# Reshaping a minibinder's interface with FabZ

A phenylalanine just after a pair of prolines is the landmark of this site on FabZ, the 3-hydroxyacyl-(acyl-carrier-protein) dehydratase from Bacteroidota. Facing it is a helical minibinder of 93 residues. All structures and binding effects here come from computation, not measurement.

Target sequence: MMQTVNIVNIGELLPHRPPFIMVDRLTACQGYFASTEMFITEDNIFCRNGFFSEAGMMENMAQTCAARLGYKSLAGGMPVKLGIIGAVRDFYVFFLPVPGDKLVTEIQIEHEVFNAILLSARILCNGKTAATSYMKLFLTDIDSQPHEEQQ

Starting binder: GERRLEEIREYARTLISFLRRADPHAAPFLDTAVILLRLMFKSNNERYKKVAAQYVEALLEYADSFKPYFSDEELEEIKEKLKKMLEIIREER

That phenylalanine, target F20, is surrounded by binder D23, A26, F29, L59 and Y62. Binder helices 2 and 3 extend from there across the target helix bearing E54, A55, M58 and E59, and onto the target strand around V88.

## Step 1: Q54→P/L59→D

Both replacements fall in binder helix 3, where Q54 hydrogen-bonds to target E54 and the A55 backbone, and L59 leans on target F20. The pair is predicted to diminish binding severely. No reliable bound arrangement emerges, so there are no new contacts to read. Proline could disrupt the helix, and aspartate puts a charge in a nonpolar spot; either might be enough. The starting design remains the incumbent, the best so far.

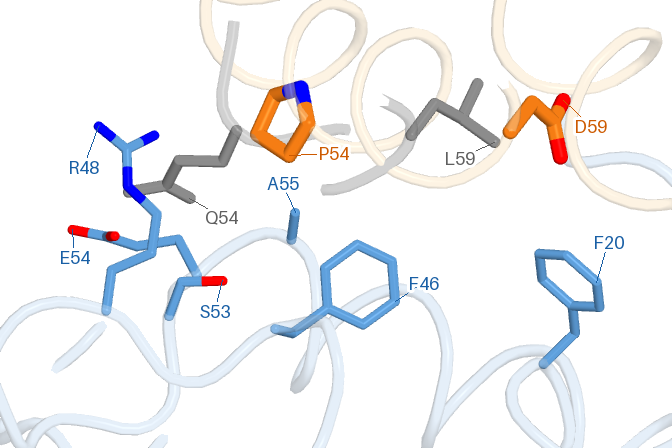
Binder Q54→P/L59→D, with old side chains gray, new ones orange, and target residues including F20, E54 and A55 blue. Throughout, dashed lines are the polar contacts of just the one model drawn; the text counts only contacts that most of the models share.

## Step 2: H25→S

Binder H25, early in helix 2, lies along target P15, H16 and R17 and hydrogen-bonds to the P15 backbone. Serine is predicted to boost binding and joins the incumbent. It gives up that bond but keeps target H16 and reaches F20, suggesting that a smaller side chain fits this loop more comfortably.

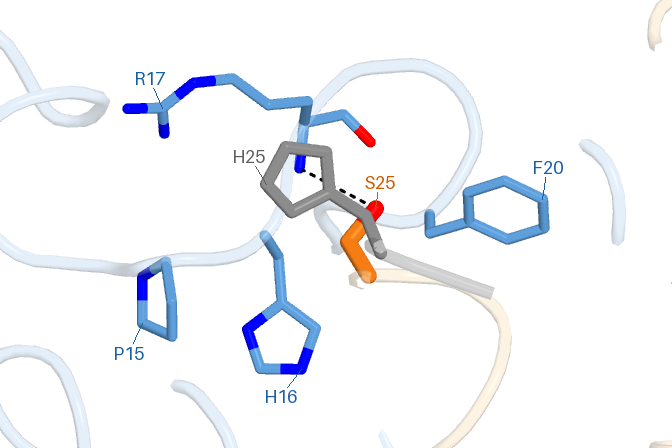
Binder H25→S beside target P15, H16, R17 and F20.

## Step 3: Y48→Q/Y62→L

In helix 3, binder Y48 rests on target V88 and bonds to its backbone, while binder Y62 covers target P19, F20 and I45. Replacing both is predicted to be damaging, and the incumbent stands. Glutamine keeps the backbone bond but loses the packing; leucine keeps the same partners. Binder L39 also leaves target V88. Poorer coverage of that valine may outweigh contacts gained elsewhere, though the replacements cannot be separated.

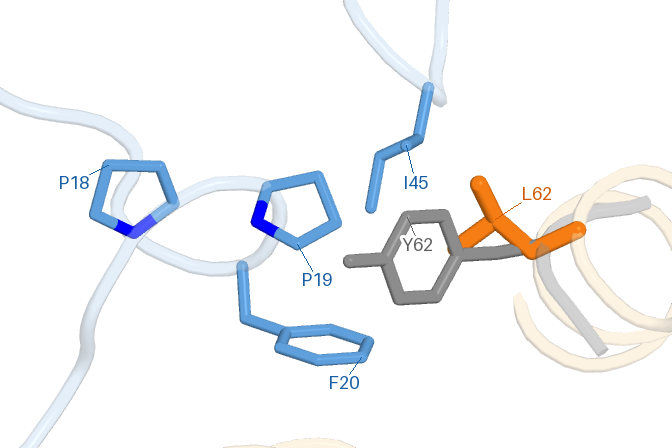
Binder Y62→L with target P18, P19, F20 and I45.

## Step 4: L36→Y/F66→Y

Binder L36 in helix 2 meets target M58, and binder F66 in helix 3 just grazes target F20. The two tyrosines are predicted to diminish binding sharply and are dropped. Y66 stays marginal, whereas Y36 spans target M58 and V88, and binder V51 loses M58. A salt bridge from binder R47 to target E54 also goes. Crowding by the ring at 36 is a plausible cause.

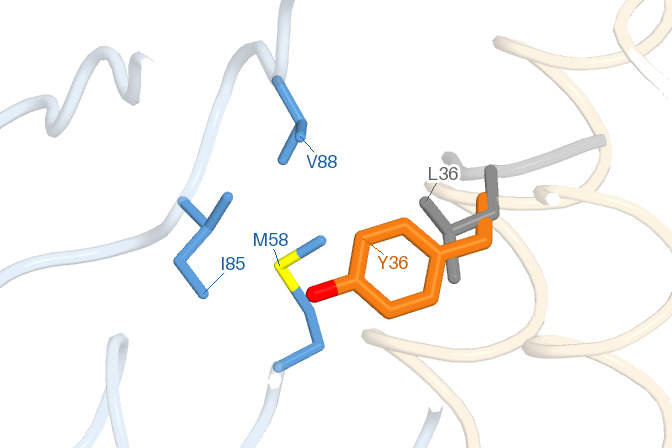
Binder L36→Y near target M58, I85 and V88.

## Step 5: Q54→R

Binder Q54, hydrogen-bonded at the target's S53–A55 stretch, now changes alone. Arginine is predicted to be damaging, so glutamine stays. The longer side chain trades the original bonds for one to the target I45 backbone and approaches target R48, while binder Y62 slips off target F20. Repulsion between the arginines probably contributes.

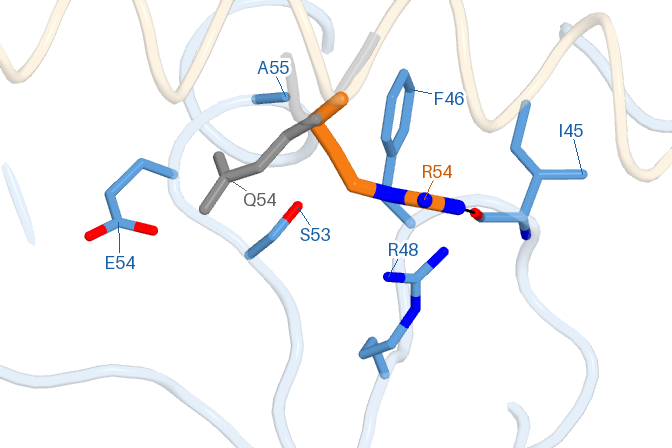
Binder Q54→R among target I45, F46, R48, E54 and A55.

## Step 6: D23→N/L39→Q

Binder D23, in the loop before helix 2, touches target F20; binder L39, within that helix, touches target A87 and V88. Together the amides are predicted to be advantageous, and both are carried forward. Each keeps its partners and adds a hydrogen bond to target backbone, N23 to P18 and Q39 to V88. Binder L36 also reaches V88. Amides can donate to backbone carbonyls as the old side chains cannot, which may help at either position.

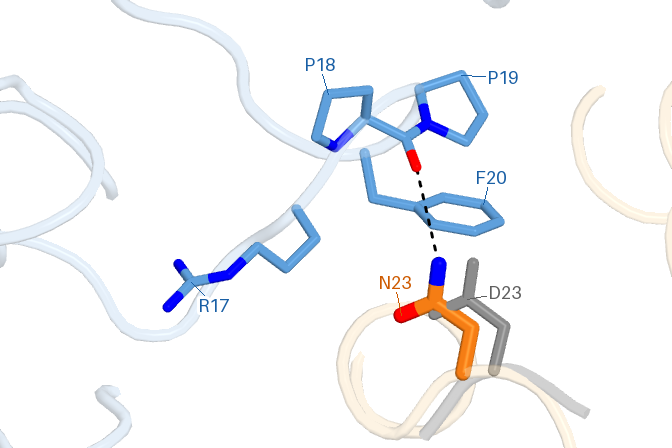
Binder D23→N beside target R17, P18, P19 and F20.

## Step 7: Y62→F/F66→A

Binder Y62 sits against target P19 and F20, with binder F66 at the fringe of F20. These replacements are predicted to be tolerated, without gain, and are not adopted. F62 keeps the same partners and A66 makes no lasting contact. Apparently neither the hydroxyl at 62 nor the ring at 66 adds much in this design.

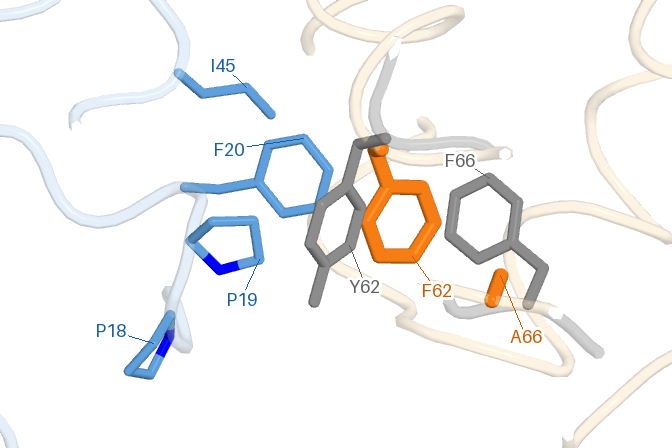
Binder Y62→F/F66→A with target P18, P19, F20 and I45.

## Step 8: L36→N/E76→A

Binder L36 now contacts target M58 and V88, whereas binder E76 in helix 4 has no steady partner on FabZ. This combination is predicted to boost binding and becomes the incumbent. N36 touches only target M58, binder V51 gains target F91, and binder Q39 loses its backbone bond, which therefore looks dispensable. A compact residue at 36 may let the helices settle differently, but an indirect effect of A76 is also possible.

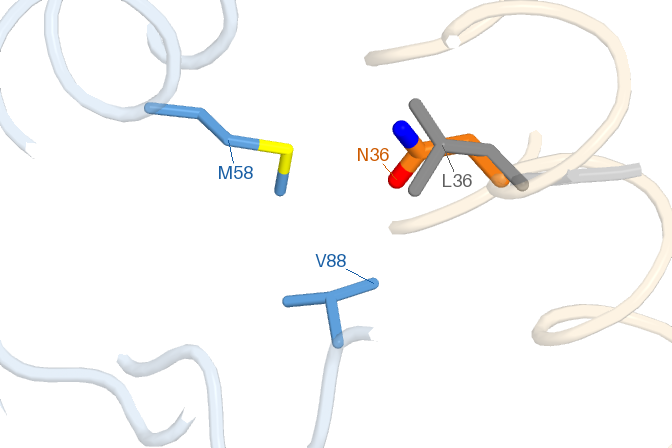
Binder L36→N with target M58 and V88.

## Step 9: E61→I

In helix 3, binder E61 forms a salt bridge with target R48. Isoleucine leaves predicted binding essentially unchanged, and the incumbent keeps glutamate. I61 lies against the arginine instead, so nonpolar contact may make up for the lost charge pair.

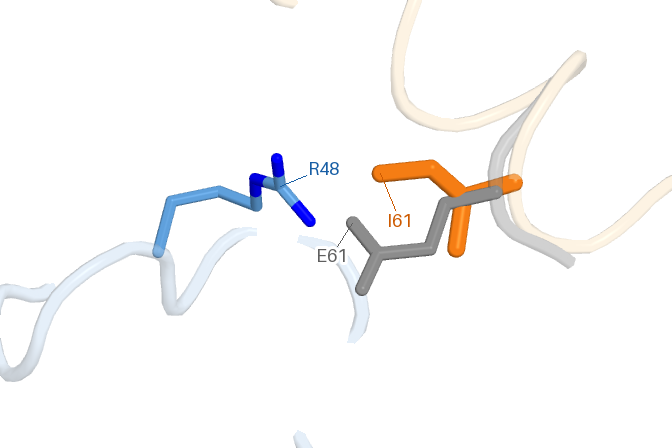
Binder E61→I next to target R48.

## Step 10: V34→I/Y48→L

Binder V34 in helix 2 makes no persistent target contact. Binder Y48 by now rests on target V88 and F91 and bonds to the D90 and F91 backbone. The pair is predicted to be severely damaging and is rejected. I34 stays out of contact, and L48 retains only its packing against target F91. Losing the tyrosine's reach and hydrogen bonds is the likelier cause, although I34 could disturb the binder internally.

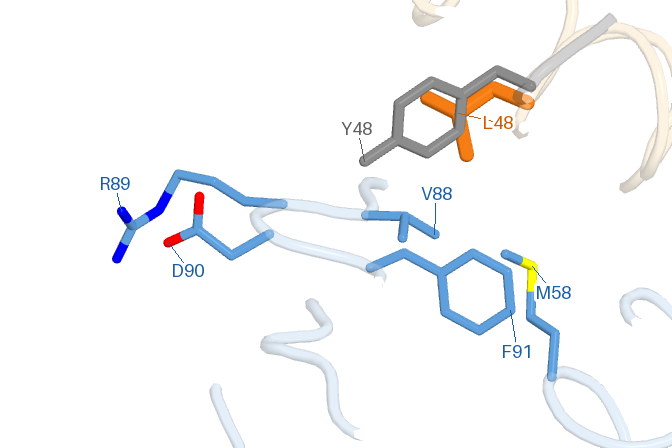
Binder Y48→L with target M58, V88, R89, D90 and F91.

## Step 11: I35→V/D64→E

Binder I35 in helix 2 lies over target G86; binder D64 in helix 3 is off the interface. Both conservative replacements are predicted to be tolerated as a pair, leaving the incumbent in place. V35 touches target I85, G86 and A87, while E64 finds no partner. Either branched side chain seems to suit this stretch of strand.

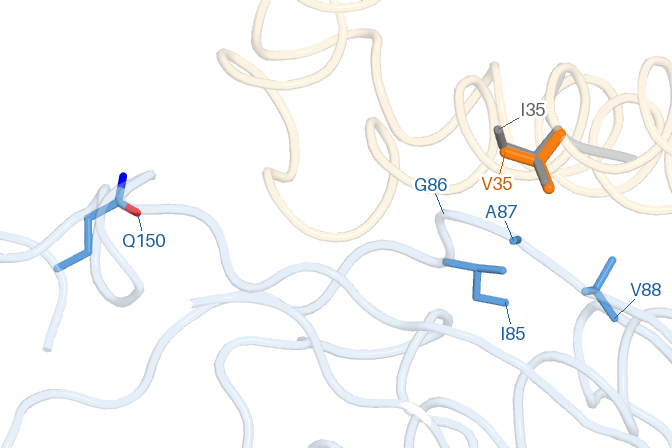
Binder I35→V near target I85, G86, A87 and V88.

## Step 12: R21→K

Binder R21 in helix 1 has no stable contact with FabZ. The predicted effect of lysine is neutral, and it is not kept. It makes no contact either and preserves the charge, presumably leaving the interface undisturbed.

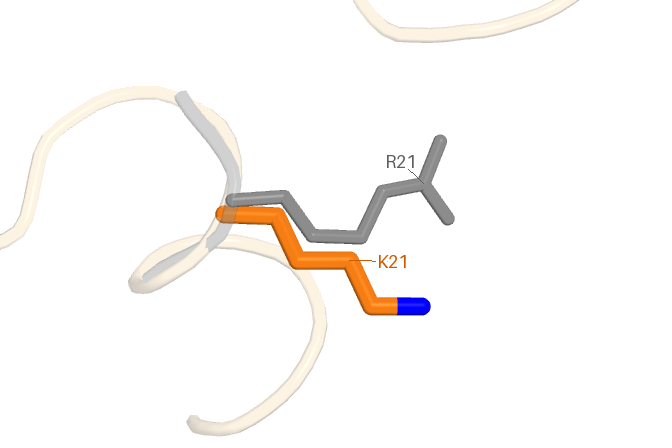
Binder R21→K, with no target residue near enough to draw.

## Step 13: I16→L/Y62→F

Binder I16 in helix 1 is off the interface, and binder Y62 currently touches only target I45. This step is predicted to diminish binding, so the incumbent holds. L16 remains out of contact, F62 meets target P19 and I45, and binder P28 gains target I84. These contacts do not explain the loss. Since F62 is tolerated in step 7, L16 or the changed surroundings may be responsible.

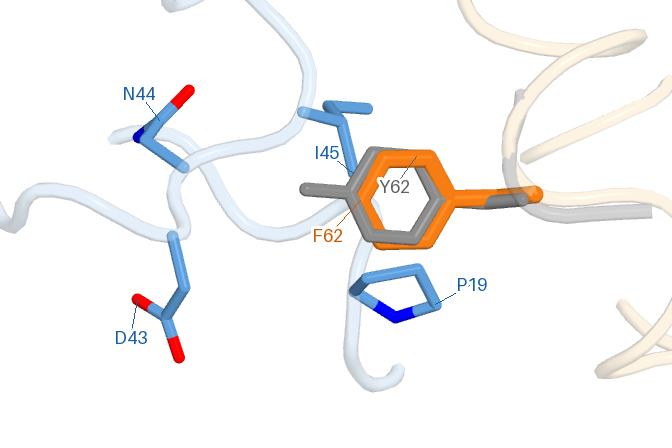
Binder Y62→F with target P19, D43, N44 and I45.

## Step 14: P28→S/R47→M

Binder P28 in helix 2 touches target L82, and binder R47 in helix 3 lies against target F91. Predicted binding hardly moves, and neither replacement is retained. S28 loses contact, while M47 spreads over target E54, F91 and V93. Binder S25 loses a bond to the target R17 backbone, and binder K50 stops packing against E54. Gains and losses may simply cancel.

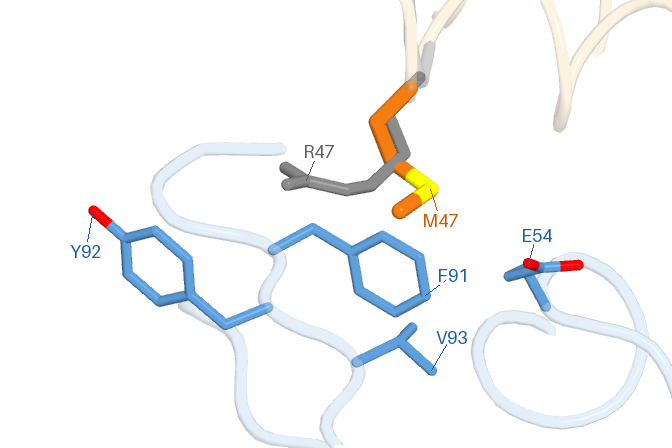
Binder R47→M among target E54, F91, Y92 and V93.

## Step 15: R47→H/Y48→H

These binder neighbours both contact target F91, with Y48 also holding V88 and the D90–F91 backbone. Histidines here are predicted to be damaging and are discarded. H47 only skims the target, and H48 keeps target V88 without the hydrogen bonds. The shorter side chains probably cannot span the same surface.

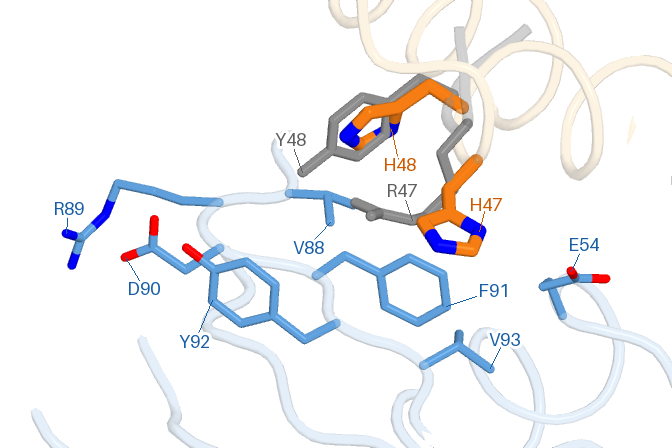
Binder R47→H/Y48→H facing target E54 and V88 through V93.

## Step 16: P28→D/N36→L

Binder P28 touches target L82, and binder N36, here reverting to leucine, touches target M58. The combination is predicted to diminish binding; the incumbent is unchanged. Both positions keep their partners, but binder Y48 leaves target D90 and F91 and, along with binder Q39, bonds to the V88 backbone. This echoes step 8 in reverse, suggesting that residue 36 influences how helix 3 meets F91, though aspartate beside nonpolar L82 could also cost something.

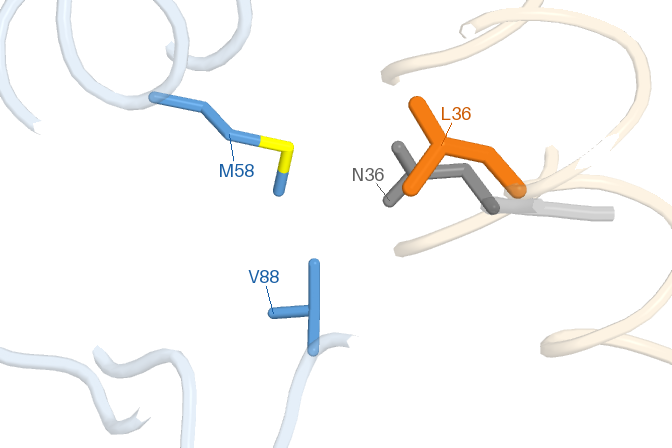
Binder N36→L with target M58 and V88.

## Step 17: R47→L/Q54→Y

Binder R47 contacts target F91, while binder Q54 bonds to target E54 and the A55 backbone. The replacements are predicted to be tolerated but do not displace the incumbent. L47 touches target E54 and F91, and Y54 lies across target R48, S53 and A55 without those bonds. Binder P28 and D31 gain target I84, while binder K50 loses its packing with E54. Added surface contact may offset the missing hydrogen bonds.

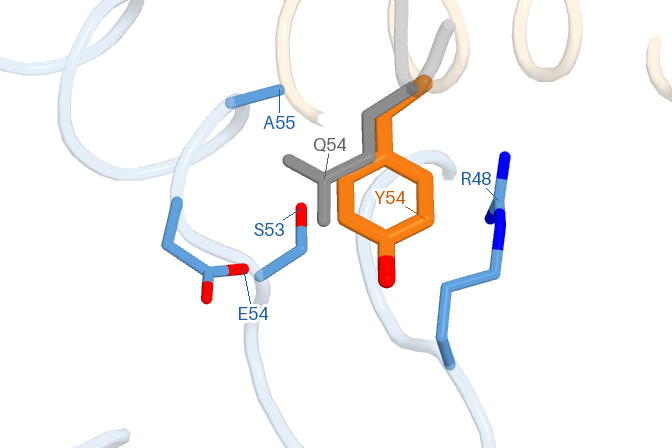
Binder Q54→Y beside target R48, S53, E54 and A55.

## The resulting design: D23→N/H25→S/L36→N/L39→Q/E76→A

The best design overall is the incumbent from step 8, which is predicted to bind far better than the start.

Final binder: GERRLEEIREYARTLISFLRRANPSAAPFLDTAVINLRQMFKSNNERYKKVAAQYVEALLEYADSFKPYFSDEELAEIKEKLKKMLEIIREER

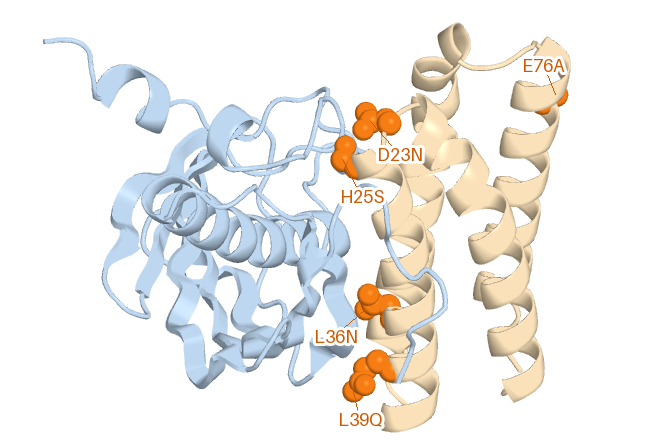
The whole final complex, with the target pale blue, the binder pale orange and side chains that differ from the start as orange spheres.

## What FabZ wants from a binder

Around target F20, the predictions favor a nonpolar collar, supplied by binder A26, F29 and L59, edged with small polar residues that reach the loop backbone. Serine at 25 is the only predicted gain isolated by a single replacement; asparagine at 23 arrives together with glutamine at 39, which sits against target V88.

Near target M58 and F91, they favor compact asparagine at binder 36 and tyrosine at binder 48, whose ring and hydroxyl combine packing with backbone hydrogen bonds. Every step removing that tyrosine diminishes predicted binding, although each includes a second replacement. Binder F29, V51 and Y55 cover the target helix, with Y55 bonding to target E59, but they are never varied. At binder 54, uncharged glutamine or tyrosine appears acceptable, and there is some latitude at 35, 47 and 61 for nonpolar side chains.

The predictions argue against arginine at binder 54, close to target R48. On the less certain evidence of paired replacements, they also disfavor a bulky ring at 36, shorter side chains at 48, proline within helix 3, and a negative charge at 59 facing target F20.